# Side-chain swaps in a nanobody against SPbeta disulfide bond formation protein A

Target, disulfide bond formation protein A from Bacillus phage SPbeta: SEKPFYNDINLTQYQKEVDSKKPKFIYVYETSCPPCQEIKPELNEVIKKEKLKVQALNIEEKENYNTEFLDKYNLNKTPTILYYKDGKEKDRLEGYRSASQIEKFFDKNGDR

Starting binder, a nanobody (VHH) of 112 residues: EVQLVESGGGLVQAGGSLRLSCVASGITLGDDYEAWYRQPPGNERDWVATIEEDTGYYADSVKGRFTVSRDNAKNTLYLQMNSLEPEDTATYYCWDHSNRIWGQGTLVTVSS

This is the structural model for those sequences.
């Protein structure tokens, strides 16, 4: 498989990203999830093209599957791309999306 | 007792075929998606295939050679493996996403 251009993080790092209050894109996924497998080349294309930094939480991993945490941030639907700014979620994109739709999401929310 | 039990592994020559089975007890397959993974000797577990309803999804390395299916009457997940290569040597595991449980694994060895 193609190596992803996003960087895997754990729950502690997820919390640190939100708490930093800096603009952040976070991708939440599961390896075996069908729409996650379908979106992967689309997402990788956009990340590579836009030279973005995207952190990713794989909730299929046991250490990342904490129902209280996932409910707190509403992360039970995968794939999901989230935009955080000032310690708050500002926007999200849920489900399979094409590269064009993902690019529009990143463009809408970048540097804001 | 809730469990998944894989069978059908063994020694096979390159170019050969095997069919793996995963029989579920105490749970019903098909409410969500199920997957096959494999762990090559000395390596991490890799995703192989997912089935959701009657649609199969495949890792690039096995696409066109492997087929995942499910027999709801037998509560059994299958992996048909054709055109086997030495690189397919691994312990194969089934995974049920709905209940988040793994099987015990079945060893496949492909000799050159």
């Amino acid at each position: 498989s193609e190596k992803p251009f996003y960087n895997d993080i754990n729950l502690t790092q997820y919390q640190k990203e939100v708490d930093s209050k800096k603009p952040k894109f976070i991708y939440v996924y599961e390896t075996s999830c069908p729409p996650c497998q379908e979106i992967k080349p689309e997402l990788n294309e956009v990340i590579k093209k836009e030279k973005l930094k995207v952190q990713a939480l794989n909730i299929e991993e046991k250490e990342n599957y904490n129902t209280e945490f996932l409910d707190k941030y509403n992360l039970n639907k995968t794939p999901t791309i989230l935009y955080y700014k000032d310690g708050k979620e500002k926007d999200r994109l849920e489900g399979y999306r094409s590269a064009s739709q993902i690019e529009k999401f990143f463009d809408k929310n970048g540097d804001r | 007792e809730v469990q998944l039990v894989e069978s059908g592994g063994g020694l096979v020559q390159a170019g050969g075929s095997l069919r793996l089975s995963c029989v579920a007890s105490g749970i019903t397959l098909g409410d969500d998606y199920e997957a096959w993974y494999r762990q090559p000797p000395g390596n991490e577990r890799d995703w192989v295939a997912t089935i959701e309803e009657d649609t199969g999804y495949y890792a690039d390395s096995v696409k066109g050679r492997f087929t995942v299916s499910r027999d709801n009457a037998k509560n059994t997940l299958y992996l048909q493996m054709n055109s086997l290569e030495p690189e397919d040597t691994a312990t194969y595991y089934c995974w049920d996403h709905s209940n988040r449980i793994w099987g015990q694994g079945t060893l496949v060895t492909v000799s050159s």

The site centred on target loop residues E30, T31, S32 and C33 and helical residues P34, Q37 and E38, with I59, E60 and Y65 on a neighbouring loop. Numbering runs sequentially along each chain and follows no antibody scheme. All complexes were modelled, and every binding outcome is a prediction from those models, not a measurement.

At the start, binder Y33 (CDR1) lay across target S32, C33 and P34, while T50, E52 and Y57 (CDR2) gathered around P34. From the binder's framework, Y37 touched target S32 and hydrogen-bonded to E60, and W47 rested on T31, S32 and Q37. Binder H97 and R100 (CDR3) both met target E30. Each step swapped binder residues in the baseline, the best design up to that point.

## The CDR loops around target E30 and P34

In step 1, the binder bearing H97R was predicted to bind better than the starting design. Histidine had packed against target E30 and hydrogen-bonded to it, whereas arginine formed a salt bridge. Binder W95 also came into contact with target E60. A dependable positive charge probably suited the carboxylate better than the mostly neutral histidine had. H97R entered the baseline.

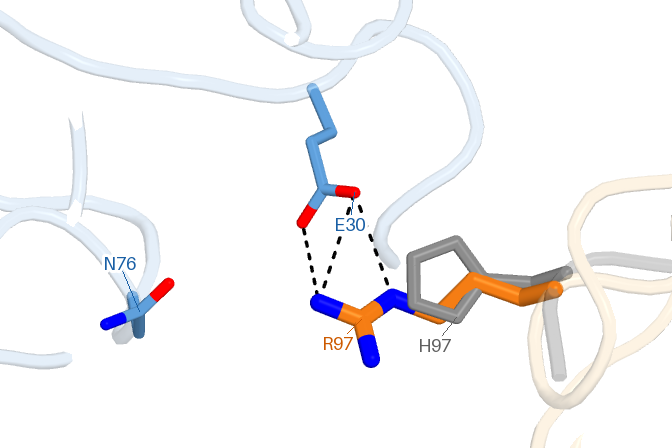
H97R beside target E30 and N76, with the old side chain in gray, the new one in orange and target residues in blue. The close-ups each come from a single predicted structure, whose polar contacts are dashed; the description keeps to bonds found in a majority of the models.

Step 2 tested Y33K, and the predicted call was far worse. The tyrosine ring in CDR1 had covered target S32, C33 and P34, and with lysine no reliable complex emerged. A flexible, charged chain was probably a poor substitute for a flat ring on this uncharged stretch. Tyrosine stayed.

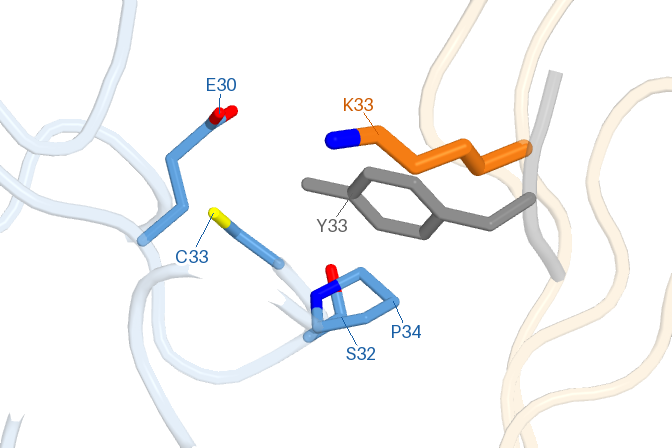
Y33K with target E30, S32, C33 and P34.

For predicted binding, E53G in step 3 was neutral. This CDR2 position made no lasting contact with the target as either glutamate or glycine, which fitted the result. The swap was not kept.

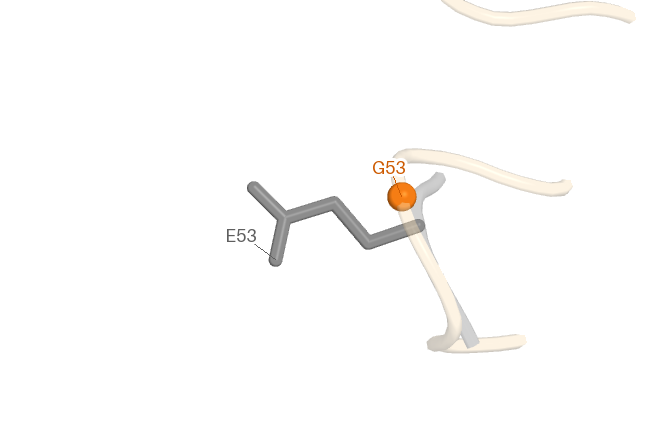
E53G, with no target residue near enough to be drawn.

With Y57E+R97Y+R100M in step 4, predicted binding fell sharply. Binder Y57 had packed against target P34 and E38, both arginines had formed salt bridges with E30, and R100 had also engaged Y65. The variant could not be placed with confidence. It removed positive charge from an acidic patch and put an acid near target E38, but the contribution of each swap was not separable. The baseline stood.

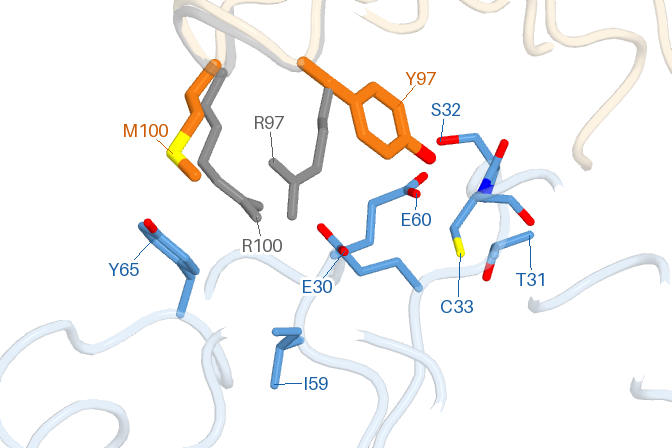
R100M and R97Y overlaid on the baseline pose, near target E30, I59, E60 and Y65.

After R97L in step 5, the binder was expected to hold the target far more loosely than the baseline did. Leucine still touched target E30 but could not form a salt bridge. Binder Y33 also lost contact with target S32, and binder E52 with P34. Nonpolar bulk apparently could not replace a polar partner for the carboxylate, and arginine was retained.

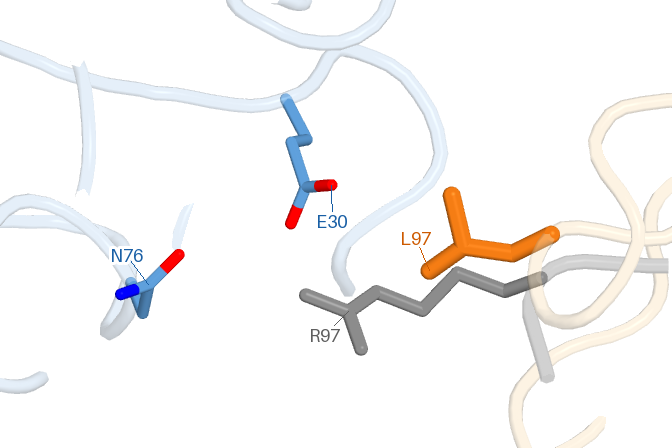
R97L with target E30 and N76.

## The binder surface in and around the S32 contact

Step 6 introduced A35Y, and the computed outcome was a steep decline. The alanine in CDR1 had only grazed target S32, and the tyrosine variant had no dependable binding mode. The light contact probably did not mean there was room to spare, and a large ring may have crowded the target loop or neighbouring binder residues. Alanine remained.

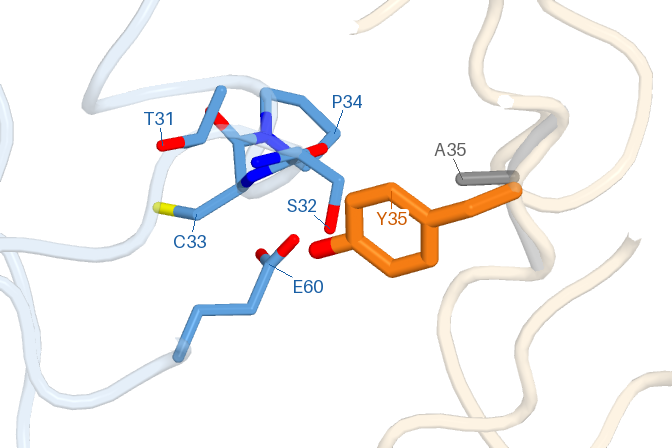
A35Y overlaid on the baseline pose, near target T31, S32, C33, P34 and E60.

In step 7, the binder bearing Y33S+Y57K+W95L was predicted to bind far worse than the baseline. The three aromatic residues had respectively covered target S32 through P34, P34 with E38, and E60. Without them, the model settled on no convincing arrangement. Lost ring surface was a plausible cause, although no single swap could be blamed. None was kept.

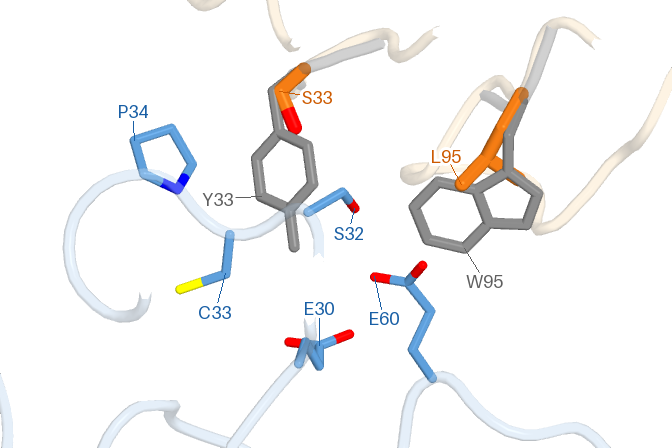
Y33S and W95L overlaid on the baseline pose, near target E30, S32, C33, P34 and E60.

The predicted call for S98A in step 8 was no difference. Although this CDR3 residue sat next to R97, neither serine nor alanine engaged the target consistently, so the hydroxyl appeared dispensable. The baseline kept serine.

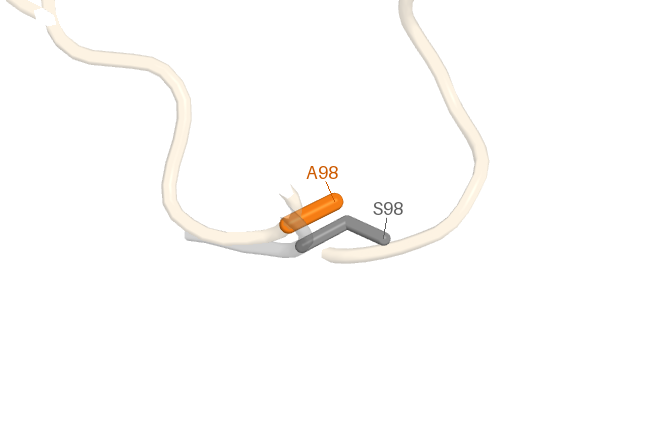
S98A, with no target residue within drawing range.

For predicted binding, T50R in step 9 was strongly detrimental. The threonine in CDR2 had hydrogen-bonded to the backbone of target S32 and packed against P34. The arginine variant yielded no trustworthy complex. A short hydroxyl-bearing side chain could reach the backbone at close quarters, where a long, charged one probably did not fit. The swap was dropped.

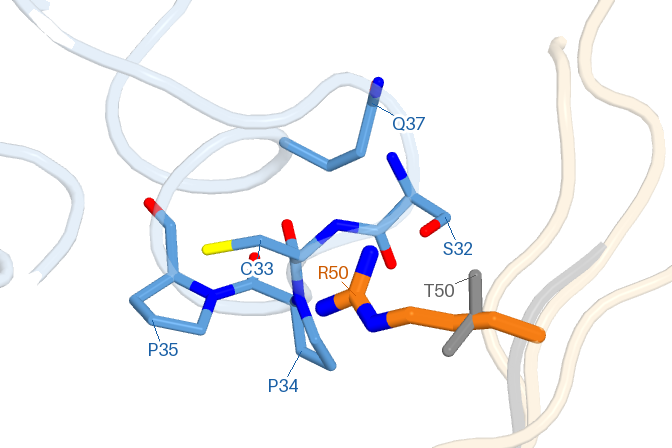
T50R overlaid on the baseline pose, near target S32, C33, P34, P35 and Q37.

## CDR1 and CDR2 along the target loop and helix

With D31T+Y33W+Y57W in step 10, predicted binding improved. Binder W33 kept the tyrosine's contacts with target S32, C33 and P34, extended to E30, and hydrogen-bonded to S32. Binder W57 still packed on target P34 and E38 and added a hydrogen bond to E38. Binder position 31 had no stable contact before or after. Tryptophan offers a broader ring and an NH donor, which may explain the gain, though the step did not isolate any swap. All three were carried forward.

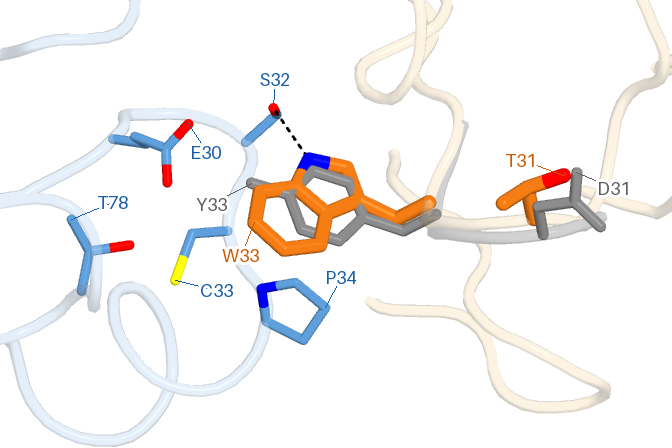
Y33W and D31T with target E30, S32, C33, P34 and T78.

After W57I in step 11, the modelled hold on the target was looser than the baseline's. Isoleucine kept contact with target P34 and picked up Q37, but lost both the packing and the hydrogen bond at E38. The position seemed to favor a ring that could span from the proline to the glutamate. W57 stayed.

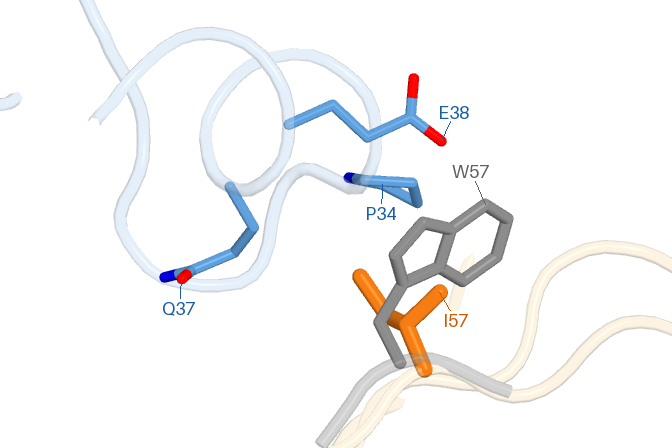
W57I with target P34, Q37 and E38.

Step 12 made the swaps A35I+T50V+R100K, and the computed outcome was a large decline, with no well-defined complex. Isoleucine added bulk where alanine had brushed target S32. Valine kept threonine's shape but lacked the hydroxyl that had bonded to the S32 backbone. Lysine kept the charge but not the guanidinium group of R100, a residue that had bridged to target E30, bonded to the I59 backbone and leaned on Y65. Any of these could have been responsible, and all were discarded.

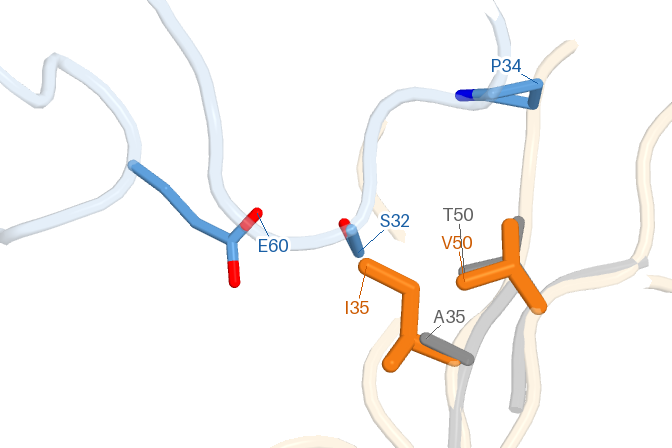
T50V and A35I overlaid on the baseline pose, near target S32, P34 and E60.

In step 13, the binder bearing W33K+T50R+R97K was predicted to bind far worse, and its position on the target was uncertain. The swaps removed the ring over target S32 through P34, the threonine bonded to the S32 backbone, and the arginine paired with E30. Lysine at 33 and arginine at 50 had each been damaging alone, so the result said little about lysine at 97. The baseline was unchanged.

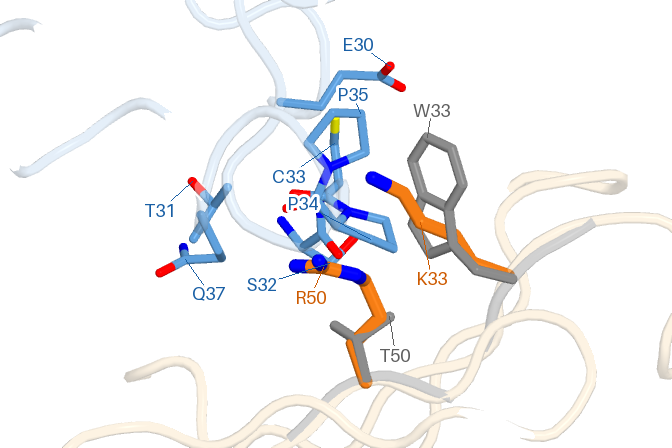
W33K and T50R overlaid on the baseline pose, near target E30 through P35 and Q37.

## The acidic patch and the proline surface

Step 14 tested R97N, for which the predicted call was far worse. The baseline's salt bridge to target E30 was no longer possible, and no credible complex was obtained. Asparagine can donate hydrogen bonds, but it is short and neutral. Together with the histidine and leucine results, this suggested that the position needed enough reach to offer E30 a polar partner, ideally a charged one. Arginine remained.

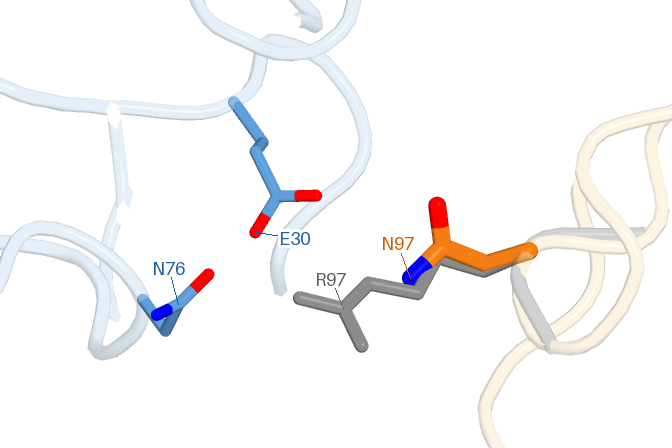
R97N overlaid on the baseline pose, near target E30 and N76.

For predicted binding, W95K in step 15 was highly detrimental. The tryptophan in CDR3 had packed against target E60, and lysine kept that contact while adding a salt bridge. Binder Y37 also gained packing on E60, whereas binder R100 lost its hydrogen bond to the target I59 backbone. These contacts did not readily explain so large a drop. The ring may have filled space or supported CDR3 in a way that an ion pair could not replace. W95 was retained.

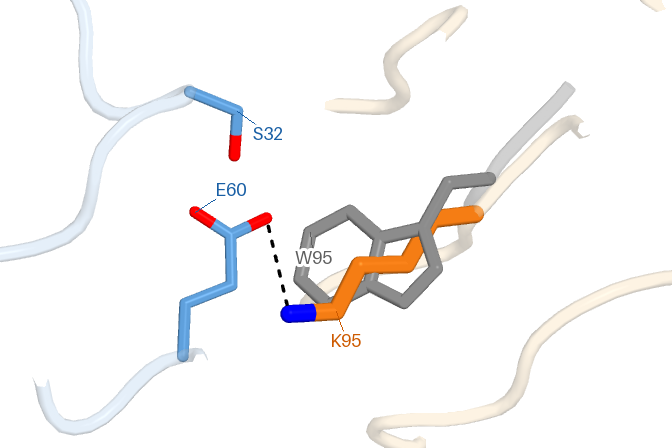
W95K with target S32 and E60.

With E52L in step 16, predicted binding became stronger. This CDR2 position packed against target P34 both before and after, so the likely difference lay in the chemistry of the contact. Leucine presented a hydrocarbon surface to the proline ring, where glutamate had brought a charge that is costly to shield from water. E52L joined the baseline.

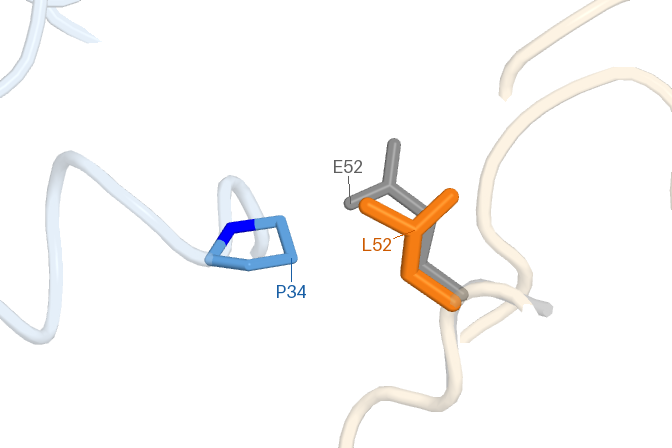
E52L with target P34.

After T50L in step 17, the binder was expected to grip the target much more loosely than the baseline did. Threonine had packed against target S32 and P34 and hydrogen-bonded to the S32 backbone, and the leucine variant gave no reliable placement. Leucine had suited the proline from position 52, but here it added bulk and removed the hydroxyl. Arginine had done the same, and these variants did not distinguish the two causes. T50 stayed.

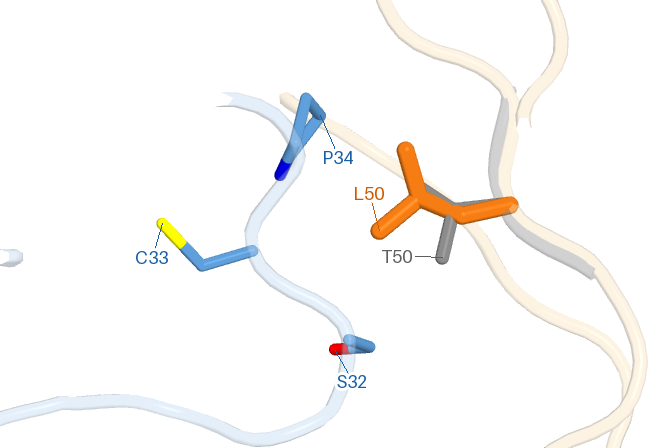
T50L overlaid on the baseline pose, near target S32, C33 and P34.

Step 18 introduced R100V, and the computed outcome was a decline. Arginine had formed a salt bridge with target E30 and packed against Y65, whereas valine only skimmed Y65. Binder W57 also lost its packing on target E38. The short, neutral side chain apparently had neither the reach nor the charge for this part of the site, and the swap was not kept.

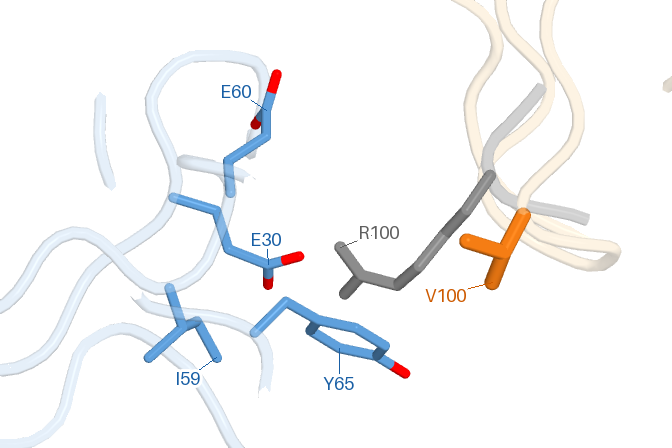
R100V with target E30, I59, E60 and Y65.

## The complete interface

The best design overall came from step 16 and carried D31T+Y33W+E52L+Y57W+H97R. It was predicted to bind far better than the starting design, with a confidently modelled interface.

Final binder: EVQLVESGGGLVQAGGSLRLSCVASGITLGTDWEAWYRQPPGNERDWVATILEDTGWYADSVKGRFTVSRDNAKNTLYLQMNSLEPEDTATYYCWDRSNRIWGQGTLVTVSS

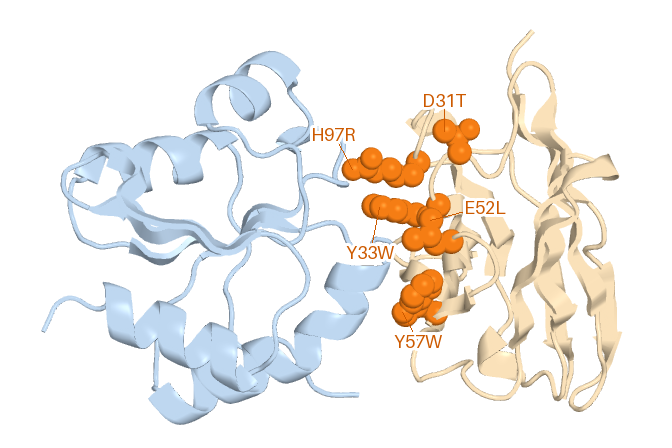
The final complex, with the target in pale blue, the binder in pale orange and the side chains that differ from the start as orange spheres.

Around target S32 through P34 and E38, the predictions favored broad rings and close packing. Binder positions 33 and 57 were best served by aromatic residues, with tryptophans that both packed and donated hydrogen bonds, although the two were introduced together and alongside D31T. Leucine was preferred to glutamate at binder position 52, against the proline. Close to target S32, the models favored a small alanine at binder position 35 and a threonine at 50 that bonded to the target backbone.

At target E30, the predictions favored arginines at binder positions 97 and 100, the latter also resting on Y65. Target E60 was met by the ring of binder W95 and a hydrogen bond from Y37. Framework residues Y37 and W47 stayed in the interface throughout the accepted designs but were never varied.

The predictions argued against added bulk at binder positions 35 and 50, leucine or asparagine at 97, valine at 100 and isoleucine at 57. They also argued against replacing the rings at 33 and 95 with lysine, even where that created a salt bridge. The swaps at positions 53 and 98, which lacked lasting target contacts, offered no predicted gain.